# Side-chain preferences of a minibinder against a SnoaL-like protein

A loop leucine, surrounded by side chains from the binder's strands, marks the binding site on the target, a SnoaL-like domain-containing protein from Streptomycetaceae. The design is a minibinder of 74 residues.

Target sequence: MSRTPQQIFESYVHAGALTRNAAALAEQFTEDGVFELPLMPPGAALPRRMVGREEIRDAMAAYYERQAKDQRAPNLEKSGFVLHTTADPDVFIAEIDTVFDGDGDGEGGAADEGGSGGRDVTVSLVQIFRIRDGKIARLRDYFAPELTG

Starting binder sequence: SREERAAILAAIRSPEARAQVERHYEPEVVEEGLAILDGVRDPDDIDIRASKFGSYLYVQFRRNGRWWIFRLDQ

Computed backbone of the complex, before any changes:
Amino acid sequence: MSRTPQQIFESYVHAGALTRNAAALAEQFTEDGVFELPLMPPGAALPRRMVGREEIRDAMAAYYERQAKDQRAPNLEKSGFVLHTTADPDVFIAEIDTVFDGDGDGEGGAADEGGSGGRDVTVSLVQIFRIRDGKIARLRDYFAPELTG
Amino acid sequence: SREERAAILAAIRSPEARAQVERHYEPEVVEEGLAILDGVRDPDDIDIRASKFGSYLYVQFRRNGRWWIFRLDQ
């Protein structure tokens, strides 16, 4: 019995964003699976395209290692996703809102009133999944990285 | 609230929840995370929450500037 879109997406998000386990994430893909990030600029932390489980595991492991010191925990109560099926039964689309708690009162002193600008941050993205044999054969992740500087 | 945190702590300490956590995560993560939870005597001394996200319940807690996220409900 093949997994449903919900099951596939929830396993993928658990292995990736929630646990940051690059090996488990790569296993969500077919052996020859392709993970693309079309909006990634040149020189970004992730490449625009990874082909096969080994490339996916290695690139994501390096990415998670670099992000460890700067990661905020997601607020899962405020976060959510909506899955859309398509005319192609092997393709579904996820709309995702990931909310990170603001730093409420992270700064002390005279600037507290002005420094309480730690608002929640919402990162919204769209992911398009193509499935084969219950695994991800192709993922196009339209994550838009924050513009630096 | 204190009452909500106490209920979350009781839930994550149950044998059923422990079995799920041990099944889904690496032993090192489980050992460290559960030791932190077992050491909590006052629910007000831990930043802990439970959230439904998709089909699952997730318990998140923070200690020493680190976060753990444990998935429950299969």

All structures here are computational predictions, and every effect is calculated at the modelled interface, not measured. Each step is made on, and compared with, the best design so far, called the parent.

The leucine is target L76, contacted at the start by binder S51, F53, Y58 and Q60. The site also includes a helix of the target that presents E10, H14, L18 and T19.

## The binder sheet and the loop beside target N21

Step 1 combines E26S and Y58V. Binder E26, in a loop, only grazes target N21, whereas Y58, on the second strand, rests against target L18 and L76. The variant is predicted to bind worse and is set aside. Neither new side chain can be placed reliably. Valine is plausibly too short to bridge the two leucines, but the effects of the substitutions cannot be separated.

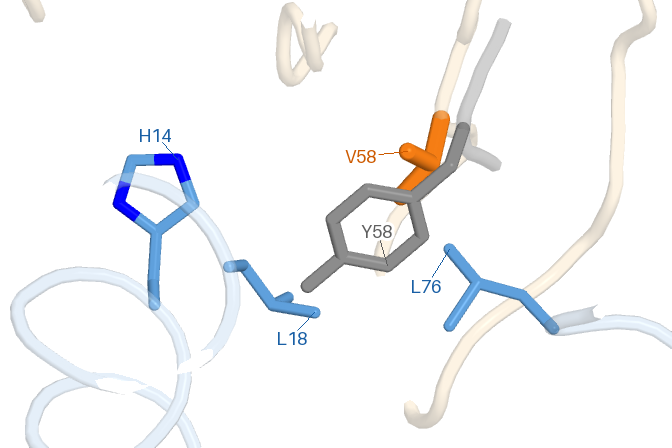
Y58V with target H14, L18 and L76, showing the old side chain in gray, the new one in orange and target residues in blue. Only one of the repeated predictions is pictured each time, with dashes for its possible hydrogen bonds; a bond that most other predictions lack is treated as absent in the text.

Step 2 pairs H24N with I69T. Binder H24, in the second helix, has no lasting target contact, and I69, on the third strand, lies against target P74. The pair outperforms the parent in silico, and both substitutions are carried forward. T69 contacts target L18 and hydrogen-bonds to its backbone. Threonine keeps the branched shape that suits a strand while adding a hydroxyl, a likely source of the gain, although H24N may contribute.

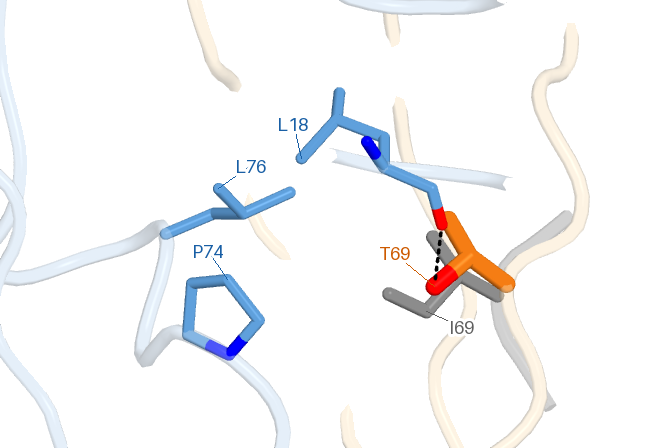
I69T with target L18, P74 and L76.

Step 3 introduces E26R alone, reversing the binder's charge where it skims target N21. This is expected to reduce affinity, and the parent stands. Arginine touches N21 just as lightly, while binder T69 loses both its hydrogen bond and its packing with target L18. The cost may therefore be indirect and particular to this parent.

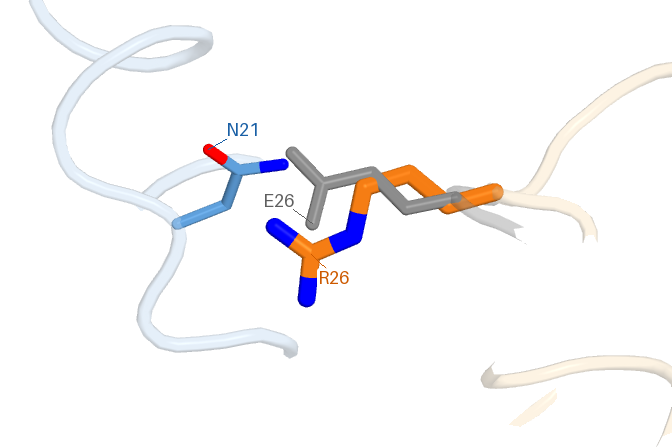
E26R beside target N21.

In step 4, E26P alters the same marginal contact with target N21, and R66K replaces a third-strand residue with no steady target partner. Predicted binding is essentially unchanged, so neither is kept. P26 still brushes N21, and K66 just reaches target Q71. Such glancing contacts probably contribute little.

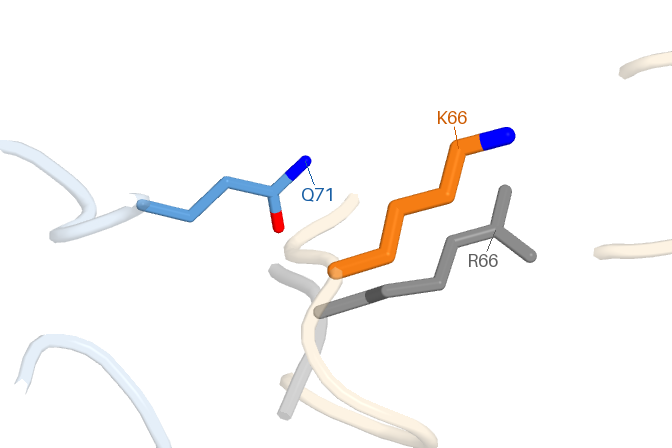
R66K beside target Q71.

## Positions outside the contact surface

Step 5 makes G33A in the binder's third helix and R63V on its second strand, where neither original residue consistently touches the target. The variant underperforms in silico and is dropped. The new residues form no steady contacts either, so the interface offers no explanation.

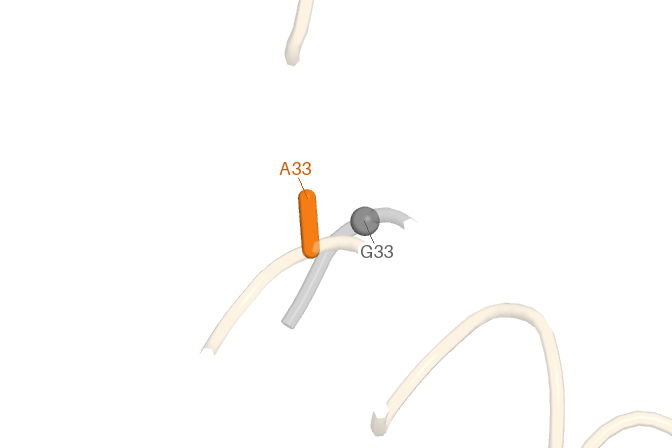
G33A, with no target residue near enough to draw.

Step 6, E31R, reverses a charge in the third helix at another position without a stable target contact. The design is predicted to bind worse, and E31 stays. R31 does not engage the target, although binder F53 gains a contact with target L18. The contacts do not account for the loss, and an added one is evidently no guarantee of improvement.

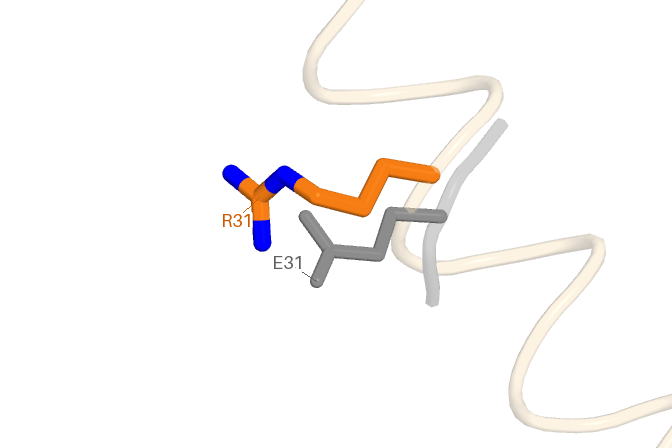
E31R, with no target residue within drawing range.

## Around the target helix and its neighboring loops

Step 7 joins S55A to W67F. Binder S55, in a loop, hydrogen-bonds to target Q6 and E10 and also bonds to E10 through its backbone. W67, on the third strand, spreads across target L18, R20, R72, A73 and P74. Together the substitutions are expected to reduce affinity, and both are discarded. A55 retains only the backbone bond. F67 gives up L18, though it gains packing and a backbone hydrogen bond with target Q71. The missing hydroxyl, the smaller ring or both could be responsible.

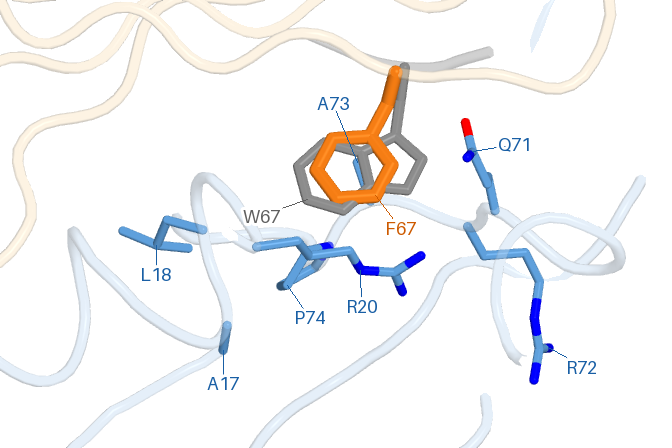
W67F among target L18, R20, Q71, R72, A73 and P74.

Step 8 tests R71L at a third-strand arginine that leans on target H14. The variant is predicted to bind far worse and is not retained. Leucine still contacts H14, but binder F53 loses touch with target G80. Nonpolar contact with the histidine appears insufficient. Arginine's reach or its positive charge near acidic target E10 may matter, although no salt bridge is seen there.

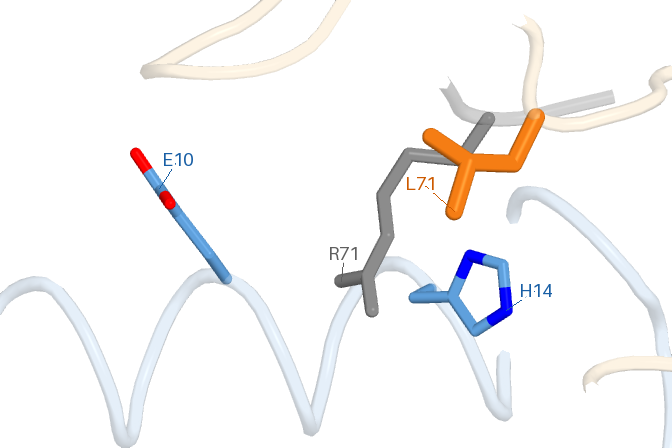
R71L with target E10 and H14.

Step 9 makes Y25E in the binder loop, where tyrosine sits against target H14 and hydrogen-bonds to it. The substitution is expected to enhance affinity, and this design becomes the parent. E25 preserves both interactions, so the aromatic ring seems dispensable. A carboxylate may be a better hydrogen-bond partner for histidine than a phenol, particularly if the histidine carries some positive charge.

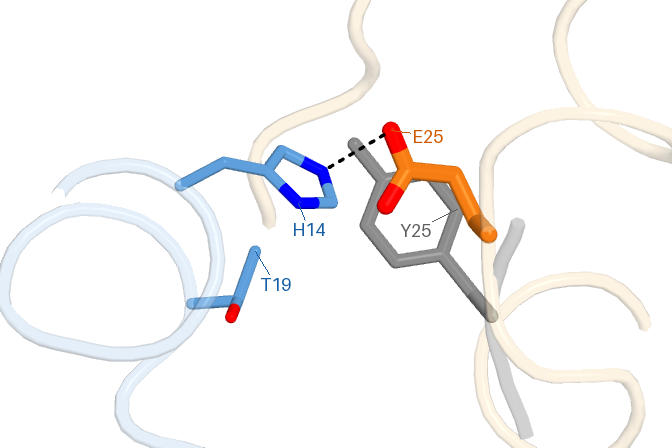
Y25E with target H14 and T19.

Step 10 applies E26R and R66K to this new parent, in which E26 grazes target N21 and R66 has no persistent contact. The variant performs about as well in silico, and the parent is retained. R26 now settles against N21, while K66 finds no steady partner. The closer contact with N21 apparently adds little.

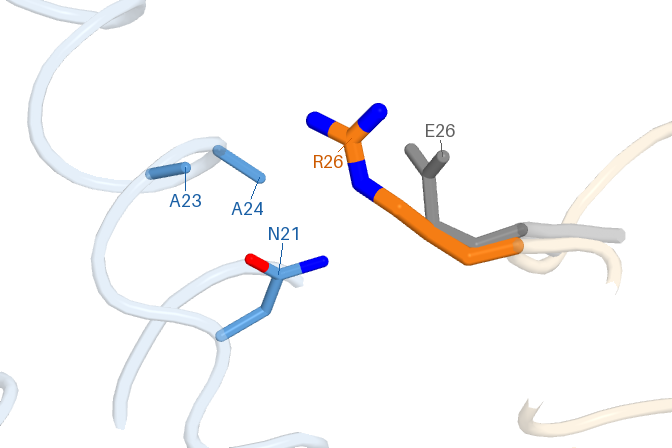
E26R with target N21, A23 and A24.

## The aromatic contacts of the binder's outer strands

Step 11 changes neighbors on the first strand, K52E and F53W. Binder K52 lightly touches target L76 and E77, and F53 lies over target L76, S79, G80 and F81. The pair underperforms in silico and is left behind. E52 brushes only L76. W53 keeps L76, S79 and F81, reaches target V13 and hydrogen-bonds to the S79 backbone, but loses G80. The larger ring may fit less well, or E52 may be repelled by target E77.

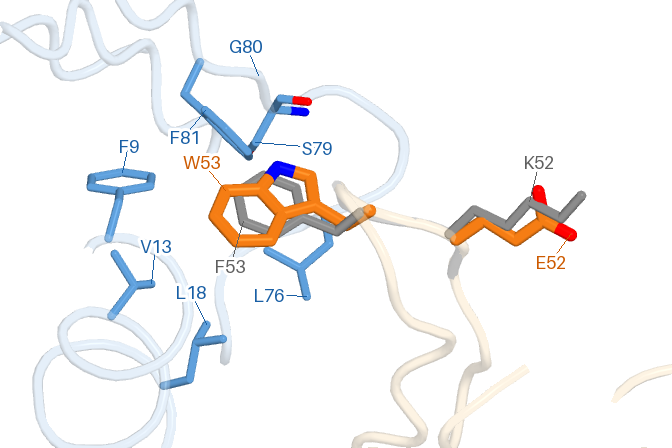
F53W and K52E, with target residues including V13, L76, S79, G80 and F81.

Step 12, W67P, replaces the binder tryptophan that spans target L18, R20 and R72 through P74. The result is predicted to bind worse, so tryptophan remains. Of that broad patch, proline contacts only A73. The lost surface is the likely cause, and proline, which lacks a backbone NH, may also disturb the strand.

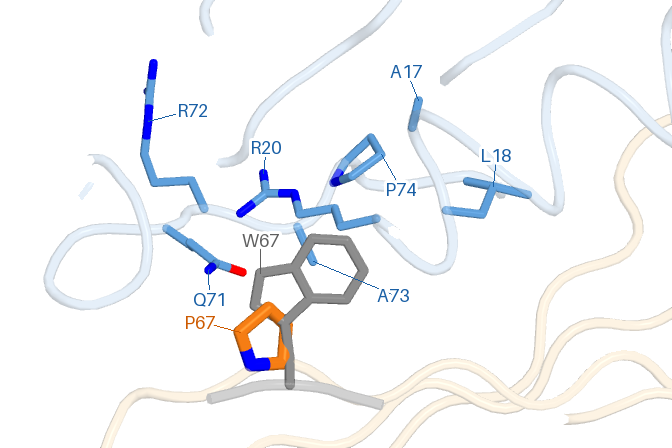
W67P among target L18, R20, R72, A73 and P74.

## The loop facing target H14 and N21, and the periphery

Step 13 repeats E26R alone, now beside E25, replacing the glutamate that skims target N21. Expected affinity hardly moves, and the substitution is not adopted. R26 packs against N21 as in step 10. The contrast with the loss in step 3, where the neighbor is Y25, suggests that the effect of this arginine depends on its surroundings.

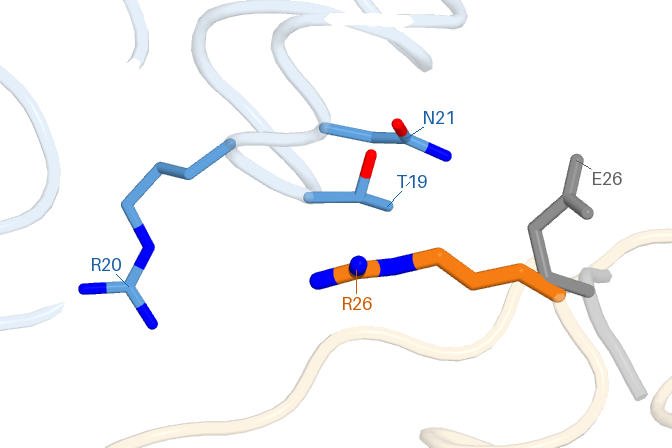
E26R with target T19, R20 and N21.

Step 14 places A19E in the binder's second helix, where alanine makes no regular target contact. The variant is about level with the parent in silico and does not replace it. Glutamate also has no steady partner, which probably explains why its charge is tolerated.

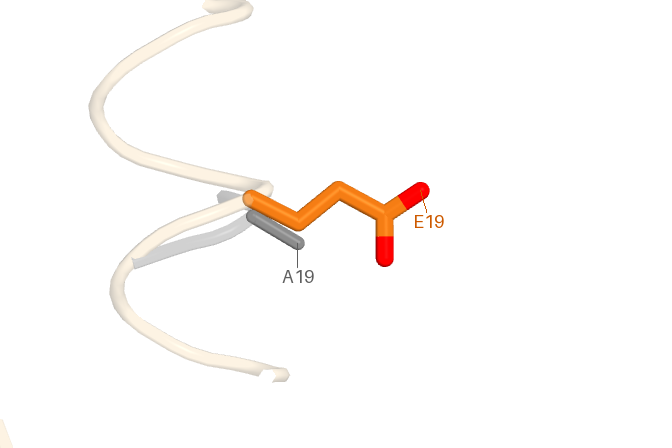
A19E, with no target residue close enough to show.

Step 15, E25M, exchanges the binder glutamate that contacts and hydrogen-bonds to target H14. It is expected to reduce affinity sharply, and E25 is kept. Methionine leaves H14 and lies against target T19. Binder Q60 gains a hydrogen bond to the backbone of target P74, which does not compensate. Tyrosine and glutamate both bond to H14, so losing that polar interaction is the likely cause.

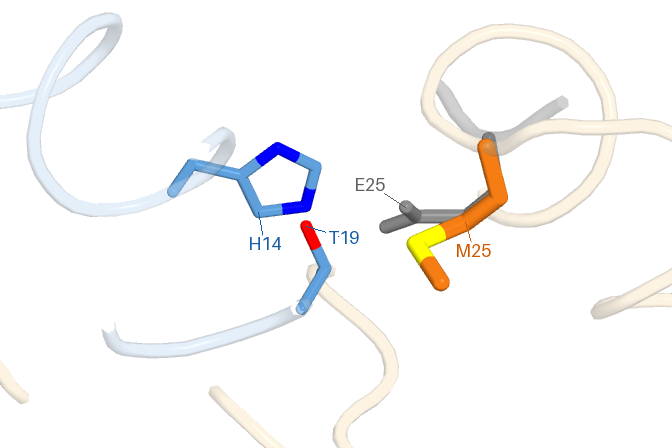
E25M with target H14 and T19.

Step 16 combines E26R with K52R. Binder E26 is in faint contact with target N21, as is K52 with target L76 and E77. The design is predicted to bind about as well as the parent, which stays in place. R26 again rests on N21, and R52 grazes only L76. The exchange at position 52 conserves charge at a marginal contact, consistent with the lack of effect.

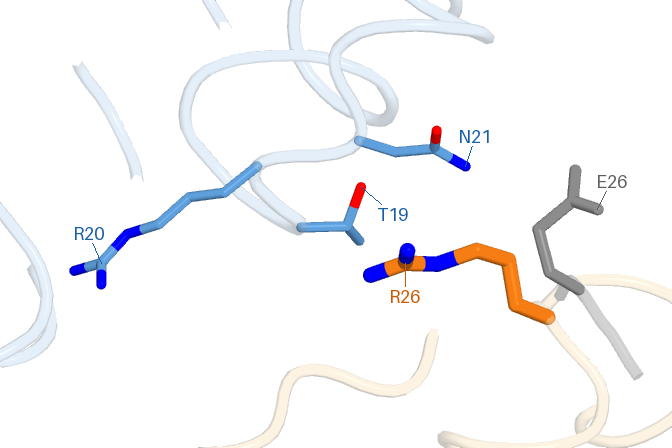
E26R beside target T19, R20 and N21.

## The whole interface

The best design is the one from step 9, carrying H24N, Y25E and I69T. It is predicted to bind far better than the starting design, and its interface is modelled with confidence.

Final binder sequence: SREERAAILAAIRSPEARAQVERNEEPEVVEEGLAILDGVRDPDDIDIRASKFGSYLYVQFRRNGRWWTFRLDQ

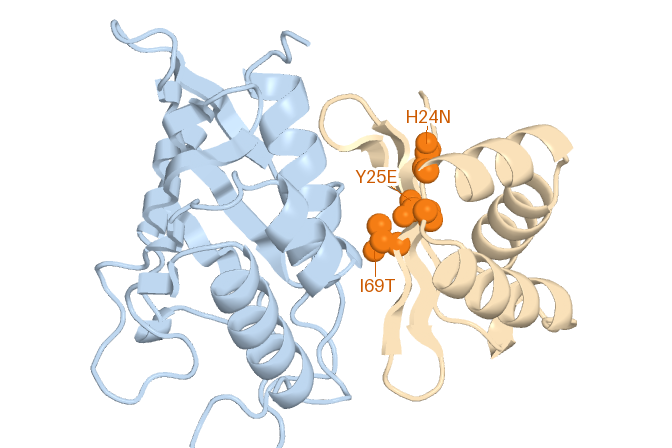
The final complex, with the target in pale blue, the binder in pale orange and the side chains changed by H24N, Y25E and I69T as orange spheres.

Along the target helix, the predictions favor polar binder side chains that also pack. Target H14 is best served by a hydrogen-bonding residue at binder position 25, glutamate ahead of tyrosine, and by arginine at 71. Threonine at 69 bonds to the backbone of target L18, and serine at 55 to target Q6 and E10, although both preferences rest on paired substitutions.

Across the target's L18, P74, L76 and F81, the favored design keeps binder aromatics W67, Y58 and F53, of which only W67 is tested alone. Binder S51 and Q60 against target L76, Y56 against target E10, and the R49 salt bridge to target D101 complete the interface but are not varied. Binder R62 lies near the like charge of target R72, a possible liability that is also untested.

The predictions argue most strongly against the nonpolar replacements around target H14, methionine at binder position 25 and leucine at 71. They also disfavor proline at 67 and the variants that resize the aromatics or remove the S55 hydroxyl. Extra contact with target N21 brings no predicted gain, and positions outside the interface, such as binder E31, cannot be assumed free to change.